# Shaping a nanobody against a DUF3263 protein

The target is a DUF3263 domain-containing protein from Actinomycetes, and the sequence used here may represent just one domain. The site is mostly helical, with a short loop, and combines aromatic side chains with many arginines and lysines.

Target sequence: MTASPADSSGRPVAPSTGALGERGTHLLDFERAWWKYAGSKDEGIREQFGMSTTRYYQALNALLDDPAAMAYDALLVKRLRRERDRRQRERSARRLQGR

Starting nanobody (VHH): EVQLVESGGGLVQPGGSLRLSCAASGRTSSIKPMAWYRQAPGKGRELVAGIKDDGEIAYADSVKGRFTISRDNAKNTLYLQMNSLRPEDTAVYYCAAWGEEDDGSGDGGGSYQSYWGQGTLVTVSS

Predicted complex (target, then binder):
């Protein structure tokens, strides 16, 4: 770890950055399983996180680049990164072709 | 734009069987998960079974061992074989599909559009 962060009270933050905190693990667990219990992904995002879909995907995309996410569930993170990269390539290809 | 049309619902006695079908048409190439949901009167919509394009399957605990989901990707058709039906399986059954957004939403990364059929009624009653 390059830093030992502390909270505002001065207590050291636990070094298990692989835990991601409750929000981070919840985001990844939802990505793994949302289709199993959410009738709409957008509704599930609002119910589970109280977020707009835009905020949700911004948070998820930042999380996929966090090394702690890889430590929590490497197979899921690698799959989600591949899907993100594929979508970006497809969008770029459409812009070049349609322009 | 995906359209989903369910068929195969009906009235059946307890212990009977039905097979539901859901035909998807339109821009189906982006569809990843598909699922059957059901909604009994006065209740919320709940997952019955789901299947992803990679073959991963999930069932609600209440239907495991009795229902079988399957998907024919070449025909864009989702199936639900329902065996050993019980009165509590009475509901409108909905086909659902989720496709990745193709246009204009580059900021969303991983967004899915949900598509739903109009539903097919299954009544299990003696």
């Amino acid at each position: 770890m390059t830093a030992s962060p502390a909270d505002s009270s001065g207590r050291p933050v636990a070094p298990s950055t692989g835990a991601l905190g409750e929000r981070g693990t919840h985001l990844l667990d939802f990505e793994r399983a949302w289709w199993k219990y959410a009738g709409s992904k957008d509704e599930g995002i609002r119910e589970q996180f109280g977020m707009s879909t835009t905020r949700y995907y911004q948070a998820l995309n930042a999380l996929l680049d966090d090394p702690a996410a890889m430590a929590y569930d490497a197979l899921l993170v690698k799959r989600l990164r591949r899907e993100r990269d594929r979508r970006q390539r497809e969008r770029s290809a459409r812009r070049l072709q349609g322009r | 734009e995906v359209q989903l049309v369910e068929s195969g619902g009906g009235l059946v006695q307890p212990g009977g069987s039905l097979r539901l079908s859901c035909a998807a048409s339109g821009r189906t190439s982006s569809i990843k998960p598909m699922a059957w949901y059901r909604q009994a009167p006065g209740k919320g919509r709940e997952l019955v079974a789901g299947i992803k394009d990679d073959g991963e399957i999930a069932y609600a605990d209440s239907v495991k061992g009795r229902f079988t989901i399957s998907r024919d990707n070449a025909k864009n058709t989702l199936y639900l074989q329902m065996n050993s039906l019980r009165p509590e399986d009475t509901a409108v059954y909905y086909c659902a599909a989720w496709g990745e957004e193709d246009d204009g939403s580059g900021d969303g990364g991983g967004s899915y559009q949900s598509y739903w059929g109009q539903g097919t009624l299954v009544t299990v009653s003696s």

All structures and outcomes here come from computer prediction, and none is measured. Residues are numbered sequentially along each chain, without an antibody numbering scheme. Each round mutates the running best, initially the starting nanobody, and is compared with it. Mutations are always in the binder, whose variable loops are CDR1, CDR2 and CDR3.

## Round 1

Q: What is the predicted binding outcome of G50→S in CDR2 with D102→S in CDR3?

A: Impaired binding. The pair adds a small hydroxyl side chain at 50 and removes a negative charge at 102. Neither the starting nanobody nor the variant can be placed reliably on the target, so contacts cannot explain the loss.

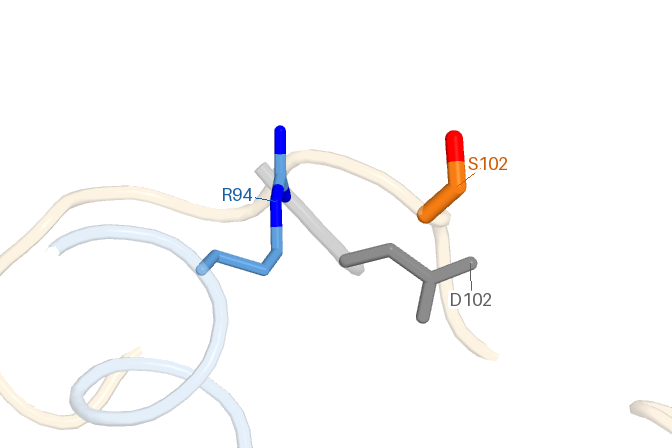
D102→S near target R94, with the old side chain in gray, the new one in orange and target residues in blue. These views use one predicted model apiece and draw its polar contacts as dashes; the description keeps to bonds found in a majority of the models.

## Round 2

Q: Does W98→K in CDR3 favour or disfavour binding?

A: It is predicted to do neither. A broad aromatic ring gives way to a flexible, positively charged chain, but the binder's placement stays uncertain. W98 is retained.

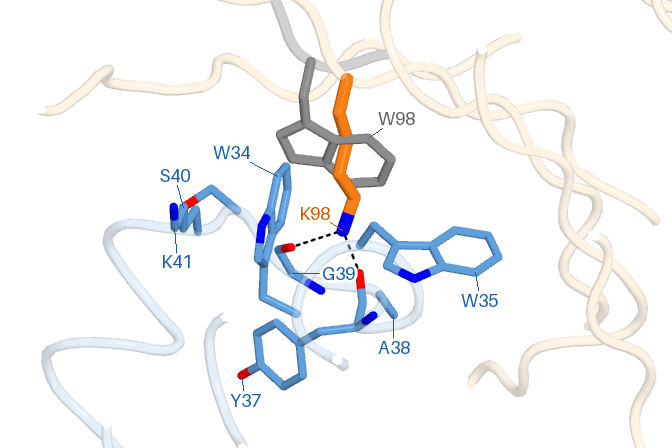
W98→K with target W34, W35 and the stretch from Y37 to K41.

## Round 3

Q: After D102→Q and G109→W in CDR3, how well is the nanobody expected to bind?

A: Probably about as well as before. Removing a charge and adding a large ring yields no dependable binding arrangement, and neither mutation is kept.

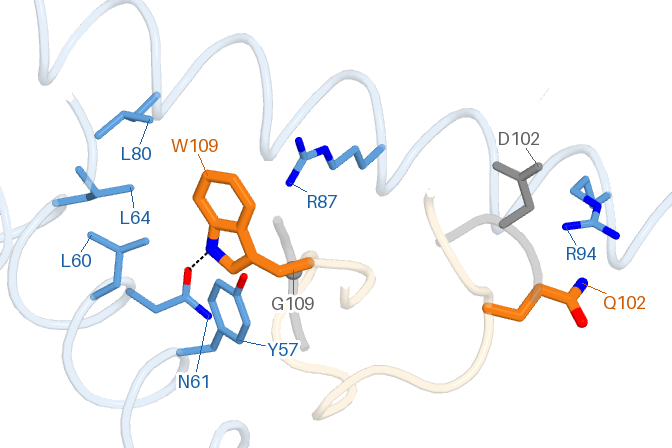
G109→W and D102→Q with target residues including Y57, L60, R87 and R94.

## Round 4

Q: Can a variant with E56→A in CDR2 and G108→R in CDR3 out-bind the running best?

A: No, it falls short in the prediction and is dropped. Both mutations make the binder more positive, which may suit this basic site poorly, but there are no trustworthy contacts to confirm that.

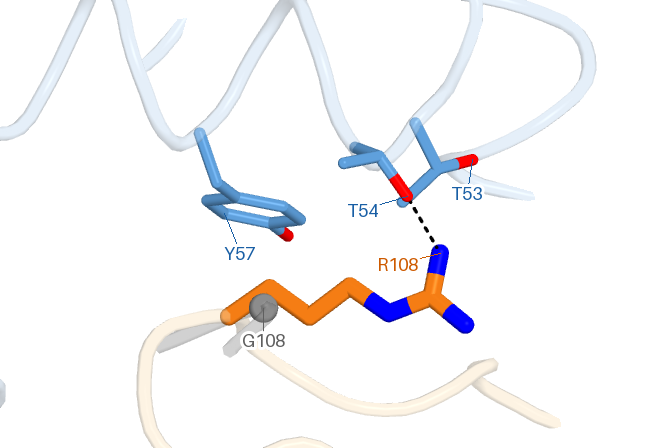
G108→R with target T53, T54 and Y57.

## Round 5

Q: Up, down or flat: where does predicted binding go after E56→N?

A: Down, so E56 stays. As in round 4, losing this acidic side chain accompanies a decline, and here it is the only change. Its charge may be useful, although the docking is too uncertain to identify a partner.

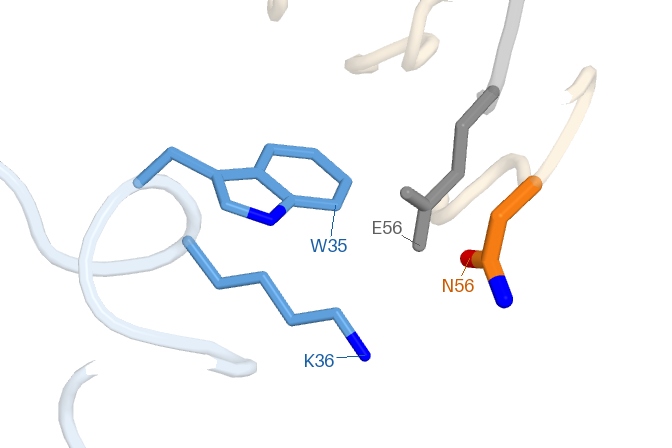
E56→N beside target W35 and K36.

## Round 6

Q: How would you characterise the effect of P33→I in CDR1?

A: Predicted binding is essentially unchanged. Isoleucine keeps the position nonpolar while lifting proline's backbone restraint. Neither version settles convincingly on the target, and P33 remains.

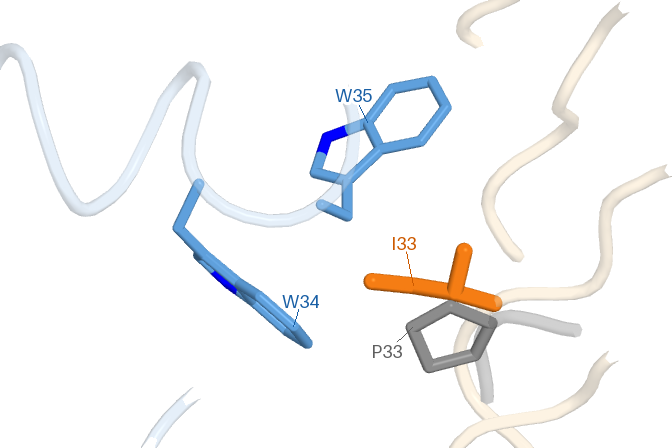
P33→I beside target W34 and W35.

## Round 7

Q: Do E100→D and G110→W, both in CDR3, favour or disfavour binding?

A: In the prediction, they do neither. The acid at 100 becomes shorter and position 110 gains a bulky ring, yet no well-defined interface emerges. The pair is set aside.

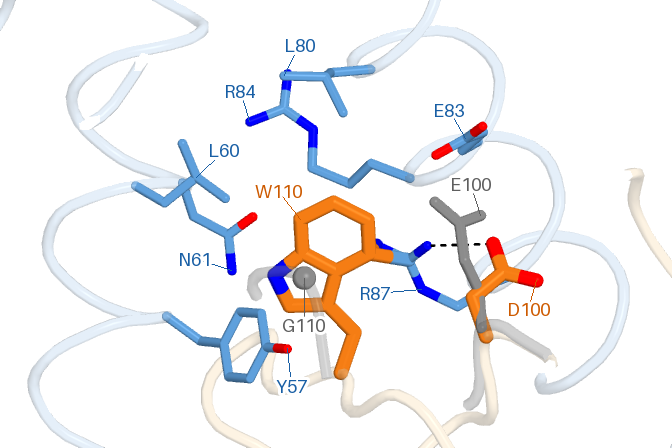
G110→W and E100→D near target Y57, L80, R84 and R87, with the old binder overlaid on the new pose.

## Round 8

Q: After Y112→F in CDR3, how well is the nanobody predicted to bind?

A: Probably about as well as before. The ring loses only its hydroxyl, and with the placement unresolved, that group's role cannot be judged. The starting nanobody is still the running best.

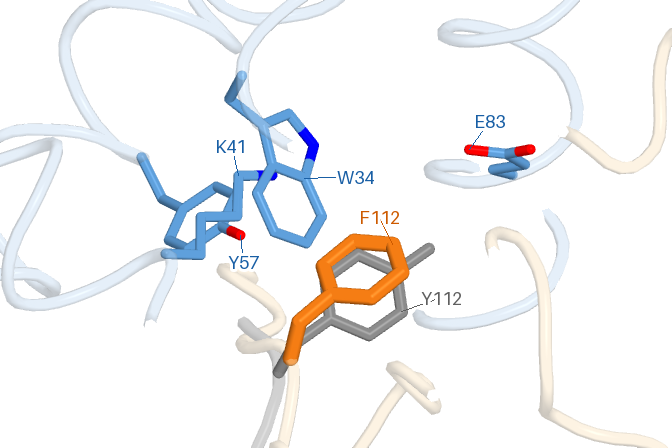
Y112→F with target W34, K41, Y57 and E83.

## Round 9

Q: Can the variant carrying G50→Y and W98→F out-bind the running best?

A: No, its computed binding falls short, and it is discarded. Contacts offer no explanation, since the binder still lacks a reliable position. Both variants that replace G50 fare worse, but each has a second mutation, so the blame cannot be assigned.

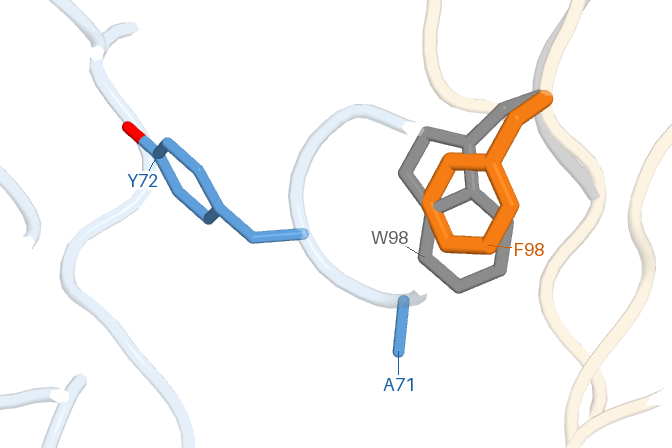
W98→F near target A71 and Y72, with the old binder overlaid on the new pose.

## Round 10

Q: Is binding up, down or flat after G99→A and D102→P in CDR3?

A: Up, by a large predicted margin, and this variant becomes the running best. The binder now takes a defined position, although A99 makes no consistent target contact and P102 only grazes target R94.

Such sparse contacts do not explain the gain. Alanine and proline both restrict the backbone, so they may hold CDR3 in a shape that fits the site. Removing D102's charge brings no gain in the pairs of rounds 1 and 3, which suggests that more than charge is involved. Neither mutation is tested alone, so the credit belongs to the pair.

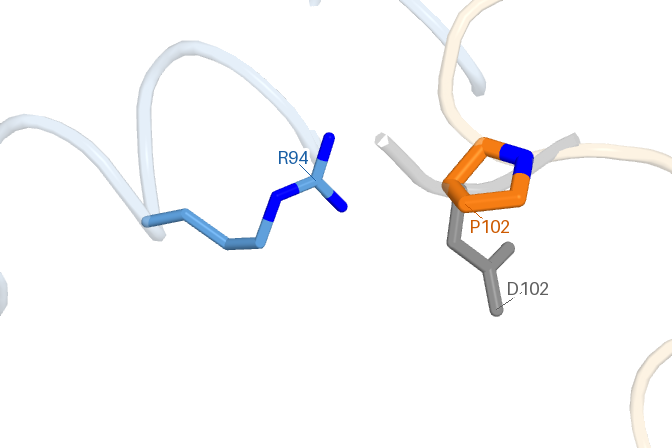
D102→P beside target R94.

## Round 11

Q: What is the binding outcome of S105→Q in CDR3?

A: Improved binding is predicted, and Q105 is carried forward. Serine only brushes target R91, whereas glutamine hydrogen-bonds to target T54. The longer side chain probably lets its amide reach a polar partner that serine cannot.

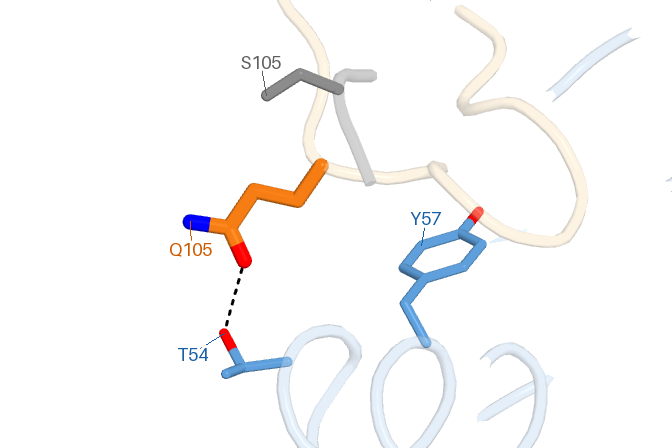
S105→Q near target T54 and Y57, with the old binder overlaid on the new pose.

## Round 12

Q: Does K52→F in CDR2 favour or disfavour binding?

A: It strongly disfavours predicted binding, so K52 stays. The lysine rests against target W35 while lying close to the like charge of target R79. Phenylalanine might seem a way to keep the packing and remove the repulsion, yet the variant has no reliable placement. Lysine's slender, flexible chain may fit here in a way a rigid ring cannot.

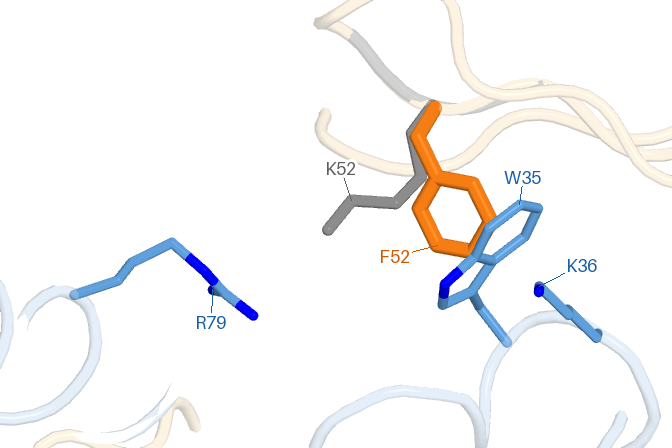
K52→F near target W35, K36 and R79, with the variant overlaid on the earlier design's pose.

## Round 13

Q: After K52→F together with A58→S in CDR2, how well is the nanobody expected to bind?

A: Probably far less well than before, and both are rejected. F52 lies against target W35 and R79, while position 58 trades packing against target K36 for a hydrogen bond to it.

However, the whole binder shifts. Its E56 leaves target W35 and K36 for a salt bridge with R79, and its W98 loses a hydrogen bond to the backbone of target G39. New contacts, from binder Y37 to the target W35 backbone and from binder D107 to target Q58, apparently do not compensate. Given round 12, K52→F is the likelier cause.

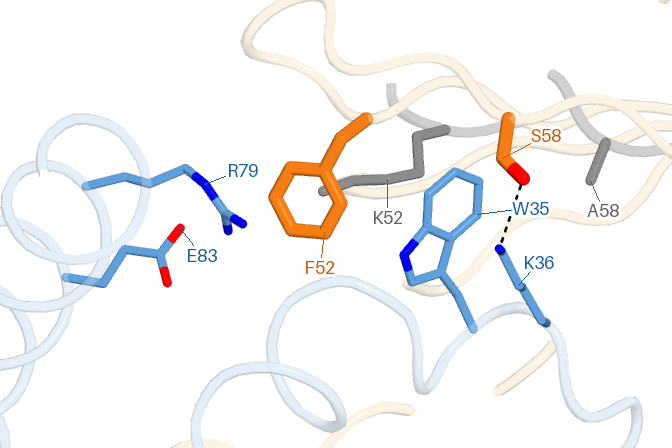
K52→F and A58→S with target W35, K36, R79 and E83.

## Round 14

Q: Can the W98→Y variant out-bind the running best?

A: Yes, it is predicted to, and it becomes the running best. Like tryptophan, tyrosine sits against target W34 and G39 and hydrogen-bonds to the G39 backbone.

The new contacts arise at binder framework residue Y37, which now meets target G39 and hydrogen-bonds to the backbone of A38 and G39. A smaller ring that still donates a hydrogen bond may let the target loop approach the framework. Lysine and phenylalanine at 98 are tested only in poorly placed binders, so they make weak comparisons.

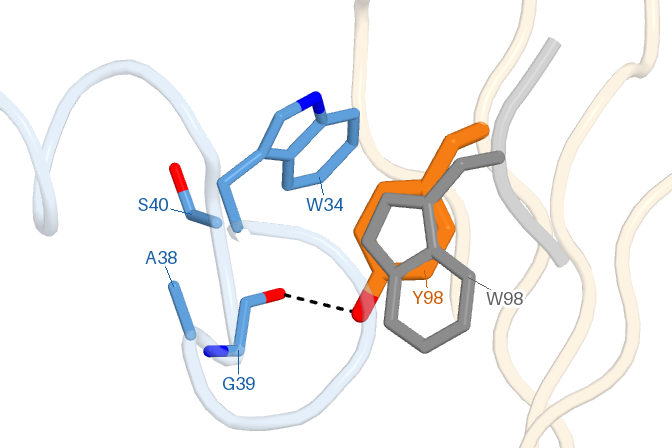
W98→Y with target W34, A38, G39 and S40.

## Round 15

Q: Up, down or flat: what does G110→N in CDR3 do to predicted binding?

A: Down, so G110 stays. Asparagine preserves glycine's backbone hydrogen bonds to target K41 and Y57 and adds bonds to target E83 and R87. Meanwhile, binder E100 loses its salt bridge with R87, and binder Q105 its bond to target T54. The local gains seem to cost better interactions elsewhere along the loop.

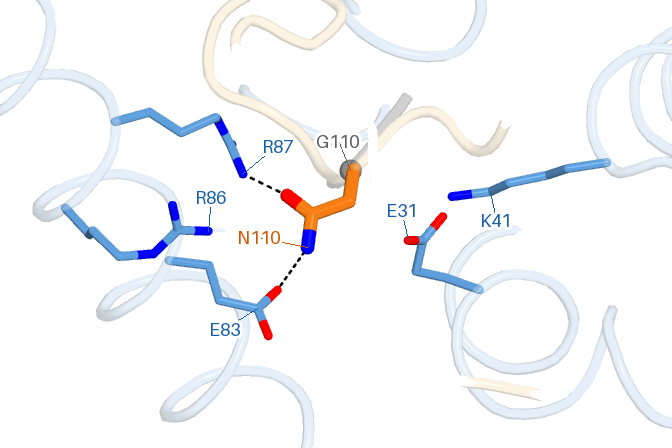
G110→N with target E31, K41, E83, R86 and R87.

## Round 16

Q: How would you characterise binding after P33→I with G110→Y?

A: It is predicted to be severely impaired, and neither mutation is kept. I33 lies against target W34 and W35 just as proline does. Y110 keeps the backbone bond to target Y57 and presses against Y57 and R87, but loses the bond to target K41.

Binder Y112 gains contact with K41, while binder Y37 loses its hold on target A38 and G39. Bulk at 110 may push the framework away from that loop, though this pair alone cannot separate the two mutations.

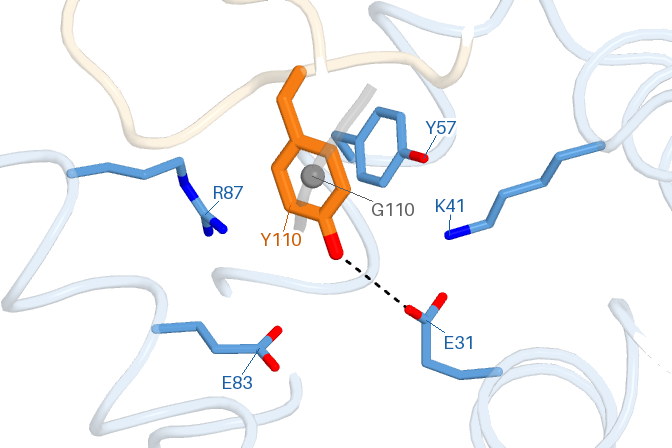
G110→Y near target K41, Y57, E83 and R87, with the old binder overlaid on the new pose.

## Round 17

Q: Does G110→Y on its own favour or disfavour binding?

A: It strongly disfavours computed binding and is rejected. Where glycine's backbone bonds to target K41 and Y57, the tyrosine variant has no dependable placement, so P33→I is not needed for a large loss.

Glycine's small size or backbone freedom probably matters once CDR3 is seated. That would also fit round 7, where a pair including G110→W makes little difference to a binder with no settled interface to lose.

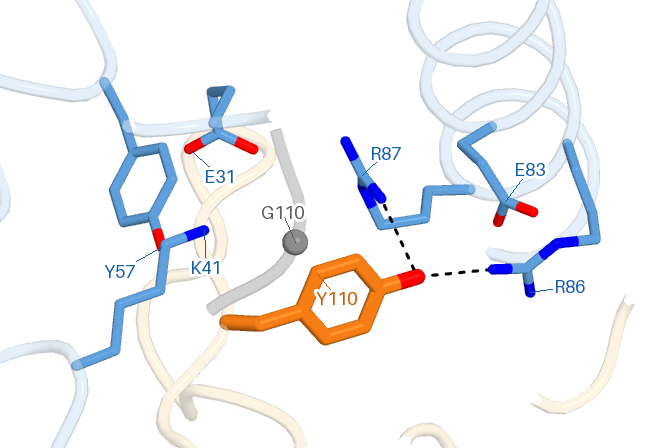
G110→Y with target E31, K41, Y57, E83, R86 and R87.

## The resulting design

The overall best is the design from round 14, carrying W98→Y, G99→A, D102→P and S105→Q. Its predicted binding is far better than that of the starting nanobody, and its interface is modelled with moderate confidence.

Final sequence: EVQLVESGGGLVQPGGSLRLSCAASGRTSSIKPMAWYRQAPGKGRELVAGIKDDGEIAYADSVKGRFTISRDNAKNTLYLQMNSLRPEDTAVYYCAAYAEEPDGQGDGGGSYQSYWGQGTLVTVSS

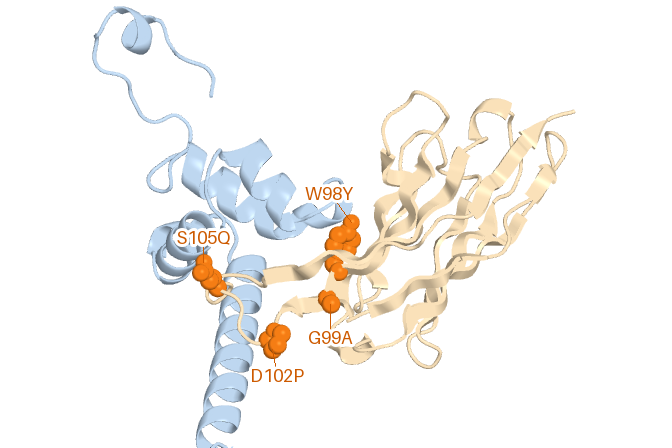
The whole final complex, with the target in pale blue, the binder in pale orange and the side chains that differ from the start as orange spheres.

## What this target wants from a binder

The predictions favour close packing around the target's neighbouring tryptophans. Binder P33 touches both, Y98 and Y112 meet W34, and K52, E56 and A58 meet W35. At the adjacent target loop, they favour aromatic residues that can also hydrogen-bond: binder Y98 bonds to the backbone of G39, and binder Y37 to that of A38 and G39. Framework residues W116 and L47 add packing against target G39 and K36, respectively.

Acidic binder residues complement the site's positive charges. E56 pairs with target K36, E100 with R86 and R87, D103 with R94, and D107 with R91. Of these, only E56 is tested by a single mutation.

In CDR3, the predictions favour A99 and P102 together, probably for loop shape, and a longer polar side chain, glutamine, at 105 to reach target T54 and Y57. They also favour glycine at 110, whose backbone bonds to target K41 and Y57.

They argue against phenylalanine at 52, removing the acid at 56, and adding a side chain at 110 once the loop is seated. New local contacts can come with weaker predicted binding when the surrounding interface loses its own, so the favoured changes are those that leave that network intact.